Designing a minibinder for a NUDIX domain protein

The target was a NUDIX domain-containing protein from Chitinophagaceae.

Target sequence: MKVDKVHAGIFLHPDLNALLEAFKKKFKIIQTGGGLVQNDEGDYLMIFRRNKWDLPKGKIDKGETLEECALREINEETGLINLSINKHLINTYHTYDENGKHILKENWWYLVKATGEQNPAPQVEEDITELKWAKKGDLWEYMQQSMPSINDVLTSAGLL

Starting binder sequence: RRYTAREERIDGNNALVVSPDADLDDDDYDEALDAALAPFRALAGDDTDVRIRRAADGTAVLVFNFDGAVVNLPR

This is the structural model for those sequences.
């Protein structure tokens, strides 16, 4: 706990869309695509990055859809192949400052199926040091060392 | 001031809770949000997690966590 400092802001509004739109206006928006990947055995991919369990995602490139972005980033960060979108799960948000601008990342999360033989490899350039196929029953252990928004993604998929 | 702001201790963290006044229209809320965000912009570091969802009573809730704080969304 930081002494005598406010560590959190909680904003309330009767209308979720109105709150989200008012909030987003305060930032420059950068969109990312990512996924919760399930393999043929029903296990889910977790990545270890910067001392936390996370999911693969990255910034949208010019000319691609968010679904194309999600599949490309999963392939680049994990080496997984034969990927297909099952459905959109939820969006999550992070903020940071860069070059005097307030940035809000809008992360689009998809449930993704990886079919067939896989040879996963972490993209070290993105600070990914470990990849794990987690069984549904073990995901609660990963959530203990994950950001709250990643736990929201897992919950949206019915896994927590 | 066109919003209520109060400091509250939640999950072991000092939080600023901001809600619009009952008769606040969308333009007034936008200004209230600006005023409420100003102190957080001065404190925000890298990779501040933001969570938004609808609470059980239908209220939309957005939570900002700074410096590793984990304030959970109300049920």

Every structure and binding outcome here was computed rather than measured.

1. For Asp26→Glu/Leu62→Asn/Asp67→Ser, predicted binding was sharply down from the start, and no reliable complex emerged. Neither binder aspartate had a steady target contact, but Leu62, on the fourth strand, had nestled against the target's Phe11, Leu19 and Phe23. A polar amide in that oily patch was the likeliest culprit, though it was not tested alone. The starting design remained the running best.

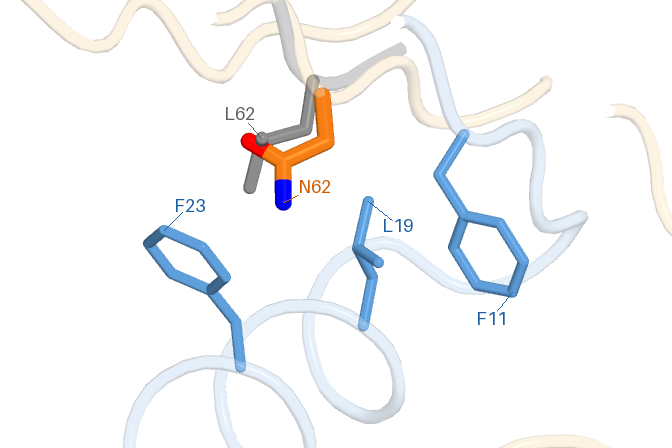
Leu62→Asn, with the old side chain in gray, the new one in orange, and target residues Phe11, Leu19 and Phe23 in blue. Throughout, dashed lines are the polar contacts of just the one model drawn; the text follows the consensus of the predictions, so the two can differ.

2. The Asn13→Ser/Asp30→Tyr/Arg54→His design showed a large predicted loss relative to the running best and could not be placed confidently on the target. The binder's Asn13 had no steady contact, but Asp30, on the first helix, had formed a salt bridge with target Lys26, and Arg54 had rested on target Leu16. Losing the charge pair may have mattered, but the substitutions could not be judged separately.

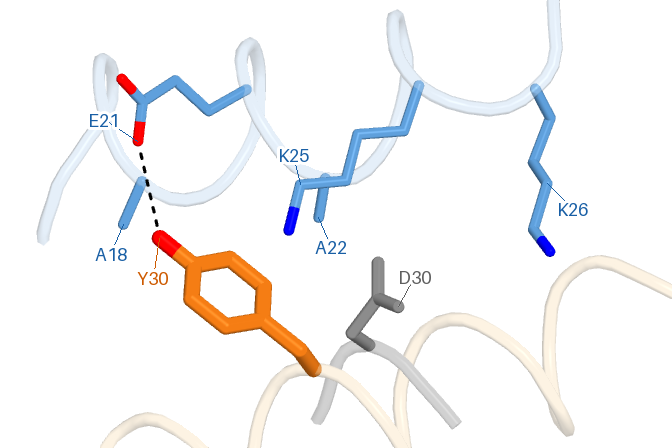
Asp30→Tyr near target residues Ala22, Lys25 and Lys26.

3. With Val17→Ile/Leu37→Asp/Phe66→Tyr, binding was expected to fall far below the running best, and the bound arrangement was uncertain. The binder's Val17 had touched target Ile10, Leu37 had leaned on target Lys26, and Phe66 had paired backbones with target His7. Trading leucine for a charged residue was the most drastic chemical change, although any of the substitutions could have contributed.

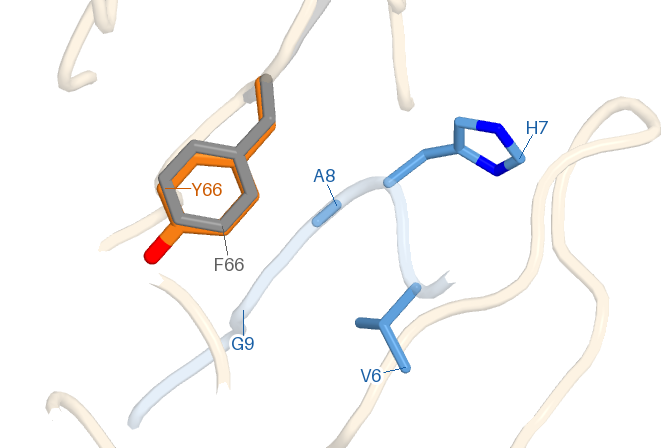
Phe66→Tyr beside target residues Val6, His7, Ala8 and Gly9.

4. According to the prediction, Leu37→Asp alone made the binder much worse at holding the target, again without a convincing complex. This helix substitution was therefore enough to account for the previous loss. An acid near target Lys26 might look attractive, but lysine has a long hydrocarbon stem, and leucine probably supplied nonpolar packing that aspartate could not.

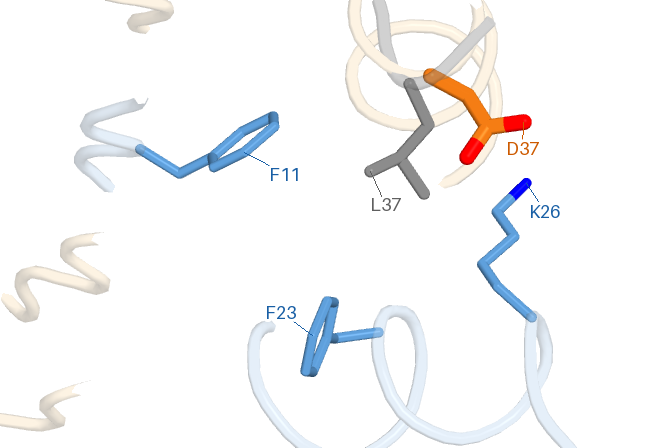
Leu37→Asp with target residues Phe11, Phe23 and Lys26.

5. When Val18→Leu was introduced, predicted binding stayed about the same. This residue on the binder's second strand still packed against target Phe11 and kept its backbone hydrogen bond to target Ile10, while losing the one to Leu12. The larger hydrophobic side chain seemed tolerated without adding anything, so valine stayed.

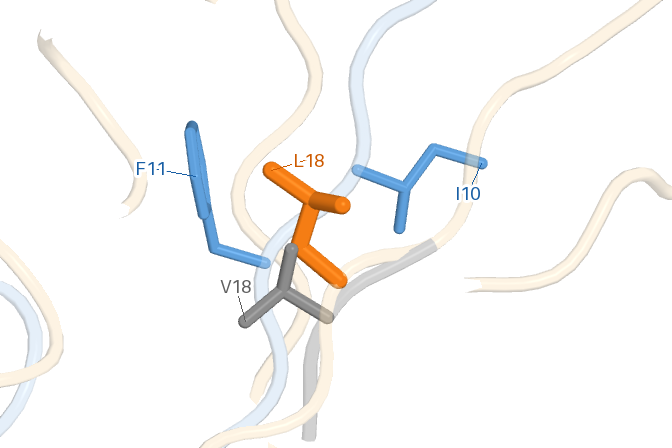
Val18→Leu next to target residues Ile10 and Phe11.

6. The computed call for Leu62→Arg was that binding was far down, with no trustworthy bound structure. Like asparagine earlier, arginine put a water-loving group where leucine had met the target's Phe11, Leu19 and Phe23. Both results suggested that this position needs a hydrophobic side chain.

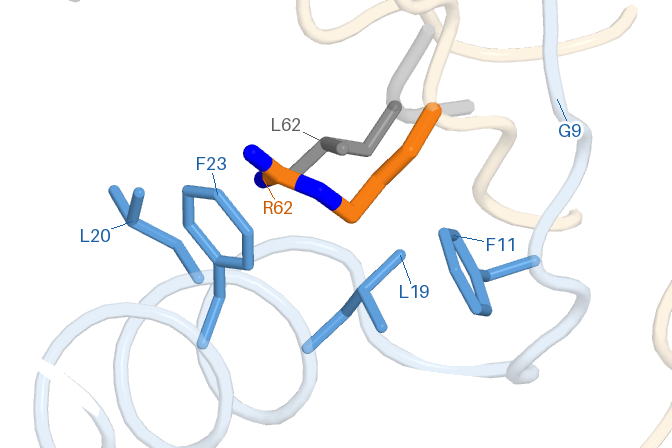
Leu62→Arg among target residues Phe11, Leu19, Leu20 and Phe23.

7. For Arg6→Glu/Arg54→Ala/Val63→Leu, the predicted result was a gain over the running best. Binder position 6 had no steady target contact before or after, Ala54 only grazed target Leu16, and Leu63 lay against target Ile10 as valine had. Elsewhere, the binder's Asp47 picked up target His94, and contacts around target His7 were rearranged. Leucine may have fitted Ile10 better, but no single substitution could be credited. All three were carried forward.

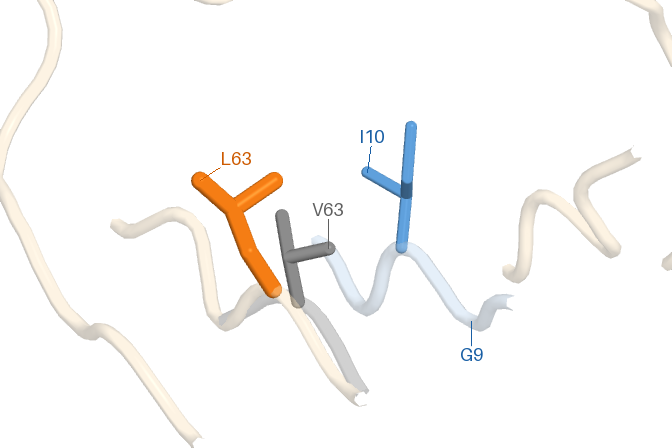
Val63→Leu beside target residues Gly9 and Ile10.

8. Once Ala5→Val was added, binding was expected to increase over the running best. Neither residue at this first-strand position made steady contact with the target, so any effect was presumably indirect. Valine favors strands and may have steadied the fold. Among several shifts elsewhere, the binder's Tyr29, Phe40 and Arg41 gained contacts with the target's Pro14, Ile10 and Phe27, respectively. This design became the running best.

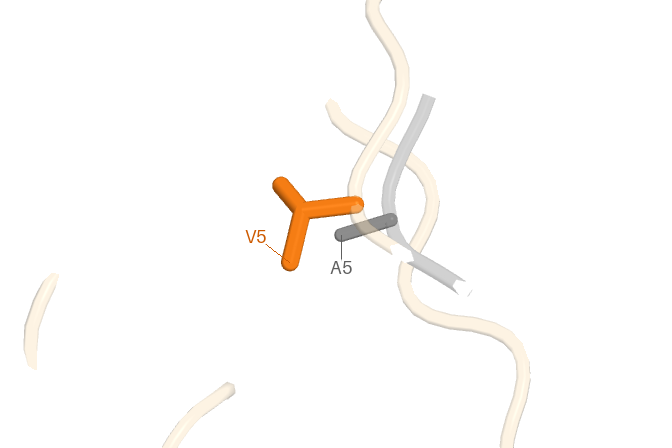
Ala5→Val, with no target residue close enough to be drawn.

9. In the prediction, Asp46→Glu left the binder no better or worse at holding the target. Both acids only brushed the target's Thr95 and Tyr96 from a binder loop, so a longer side chain of the same charge apparently had little to offer. Aspartate was retained.

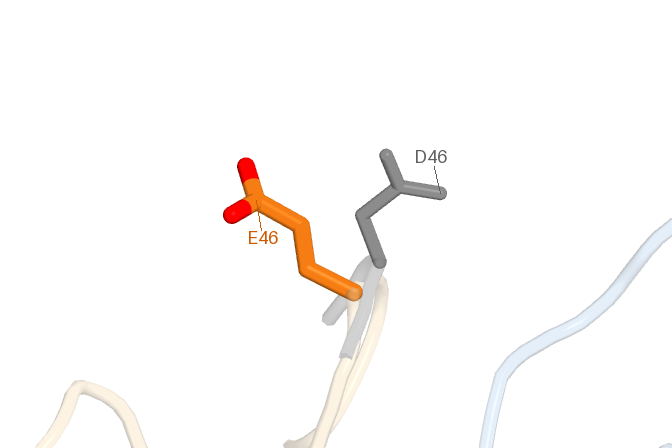
Asp46→Glu, with no target residue near enough to appear.

10. Introducing Tyr29→Phe/Asp47→Tyr/Thr48→Arg greatly weakened predicted binding. The binder's Phe29 left target Pro14 and reached Phe11, Ala18, Leu19 and Ala22. Its Tyr47 added a contact with target Tyr96, and Arg48 formed a salt bridge with target Asp97 while keeping the backbone bond to Thr95. These plausible-looking contacts did not explain the loss, although some packing elsewhere disappeared. The design was set aside.

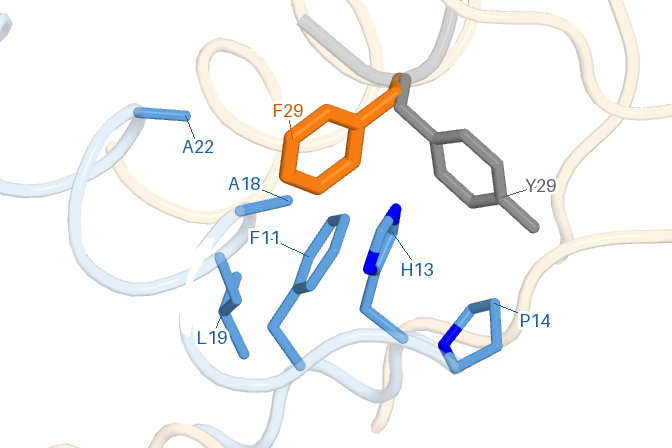
Tyr29→Phe with target residues Phe11, His13, Pro14, Leu19 and Ala22.

11. For Phe64→Gly, modelled binding was steeply down. The backbone hydrogen bond from the binder's fourth strand to target Gly9 survived, but the packing against target Phe23 vanished with the ring. Glycine probably left a cavity and may also have loosened the strand, so backbone pairing alone appeared insufficient here.

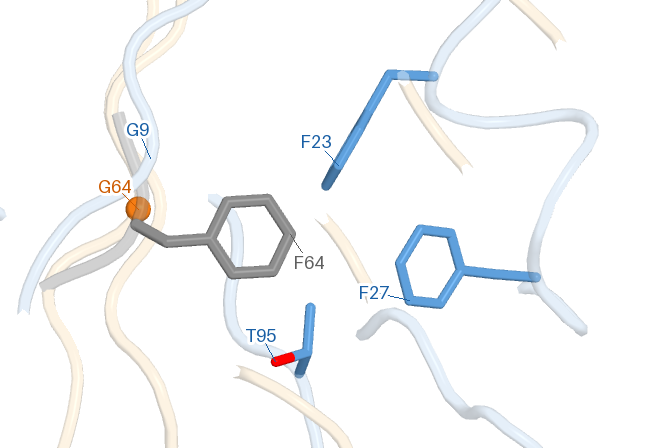
Phe64→Gly near target residues Gly9, Phe23, Phe27 and Thr95.

12. Asp34→Leu/Asp47→Glu/Phe64→Leu gave a large predicted loss relative to the running best. Binder position 34 exchanged its salt bridge with target Lys26 for packing against that lysine and Ala22, while Glu47 made a backbone bond to target Thr95. Leu64, like glycine, failed to reach target Phe23. That fitted a need for the aromatic ring, though the missing salt bridge could also have contributed.

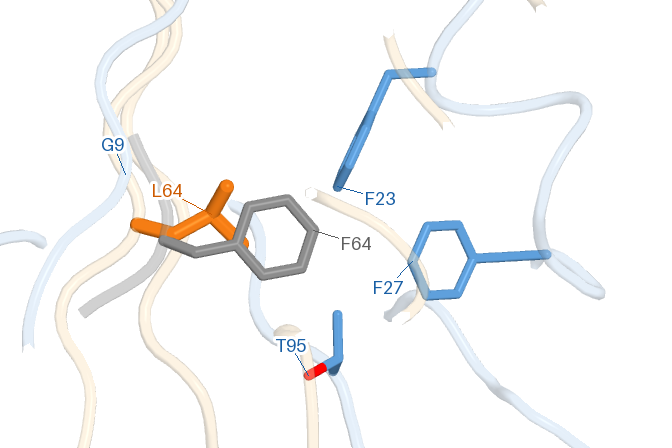
Phe64→Leu near target residues Gly9, Phe23, Phe27 and Thr95.

13. With Asn13→Lys/Tyr29→Leu/Val71→Ile, binding was expected to decrease relative to the running best. Binder position 13 moved from target His7 to Ala8, and position 71 from target Ala8 to Ile10. Leu29 kept target His13 but swapped Pro14 for Leu19 and Ala22. Both replacements of Tyr29 had thus lost Pro14, hinting that tyrosine suited this spot, though neither was tested alone.

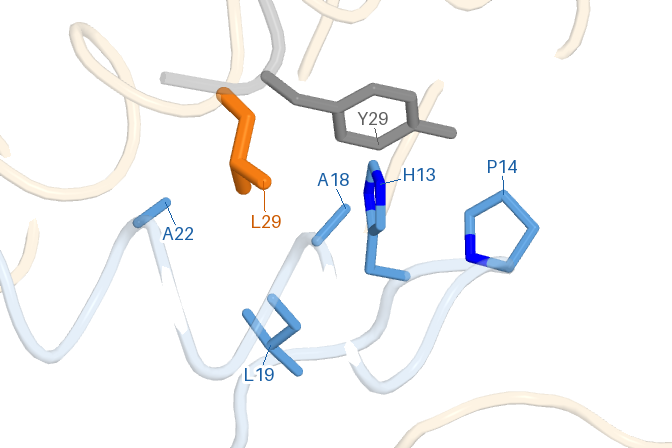
Tyr29→Leu with target residues His13, Pro14, Leu19 and Ala22.

14. According to the prediction, Asn14→Ile/Ala36→Gly/Arg41→Lys left the binder far worse at holding the target. Ile14 could not replace asparagine's side-chain hydrogen bond to the backbone of target Lys5. On the binder's helix, Gly36 scarcely reached target Phe11, and Lys41 lost arginine's bond to the backbone of target Lys26 and its packing against Phe27. Each substitution removed something, so the blame could not be assigned.

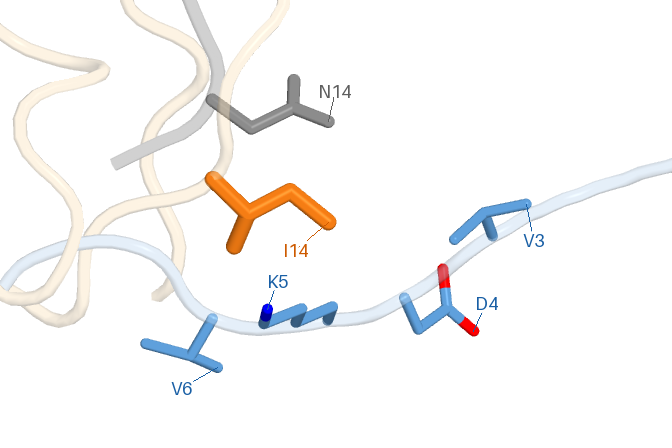
Asn14→Ile beside target residues Val3, Asp4, Lys5 and Val6.

15. When Leu33→Val was introduced, computed binding weakened greatly. Valine still touched the target's Phe11, Ala22 and Lys26 and even added Phe23, so its own contacts did not explain the drop. Being shorter and less comfortable in a helix, it may have shifted the surrounding packing, and the binder's Pro20 and Tyr29 did lose target Phe11 and Pro14, respectively.

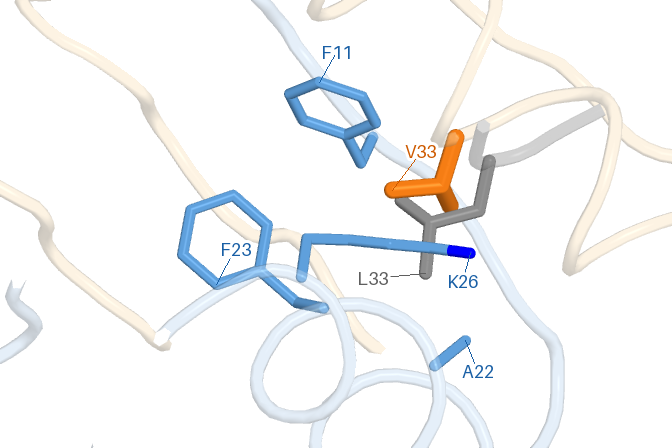
Leu33→Val among target residues Phe11, Ala22, Phe23 and Lys26.

16. The call for Asp67→Asn was that predicted binding was far down. Although this binder loop residue had no steady contact at the start, in the running best it formed a salt bridge with target Lys5. Asparagine, similar in size but neutral, made no lasting contact, which pointed to the charge as the useful feature.

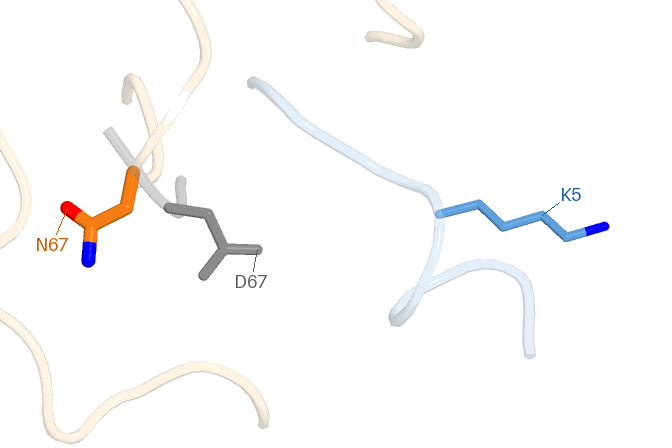
Asp67→Asn next to target residue Lys5.

The best overall was design 8, which carried Ala5→Val/Arg6→Glu/Arg54→Ala/Val63→Leu. It was predicted to bind far better than the starting design, with a confidently modelled interface.

Final binder sequence: RRYTVEEERIDGNNALVVSPDADLDDDDYDEALDAALAPFRALAGDDTDVRIRAAADGTAVLLFNFDGAVVNLPR

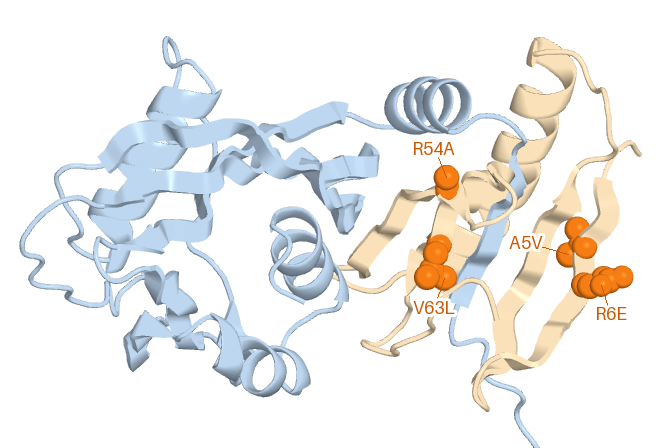
The final complex, with the target in pale blue, the binder in pale orange, and side chains that differ from the start as orange spheres.

The predictions favor a binder that pairs its strands with the target's. Binder residues 14, 16 and 18 on one side, and 60, 62, 64 and 66 on the other, made backbone hydrogen bonds along the target's His7 to His13, while binder residues 48 and 50 paired with target Thr95 and Tyr93. Around that framework, the predictions favor substantial hydrophobic side chains facing target Phe11 and Phe23: leucine at binder positions 33, 37 and 62, and phenylalanine at 64.

They also favor an acid at binder position 67 for target Lys5. With less certainty, since these changed only in combination, they support keeping the binder's Asp30 and Asp34 for target Lys26, Asn14 and Arg41 for hydrogen bonds to the target backbone, and Tyr29 for target His13 and Pro14. The gains came from valine at position 5, away from the interface, and from Glu6, Ala54 and Leu63 as a group. The changes to avoid are putting polar or charged groups into the hydrophobic patch, shrinking the side chains that fill it, and removing the acids that meet the target's lysines.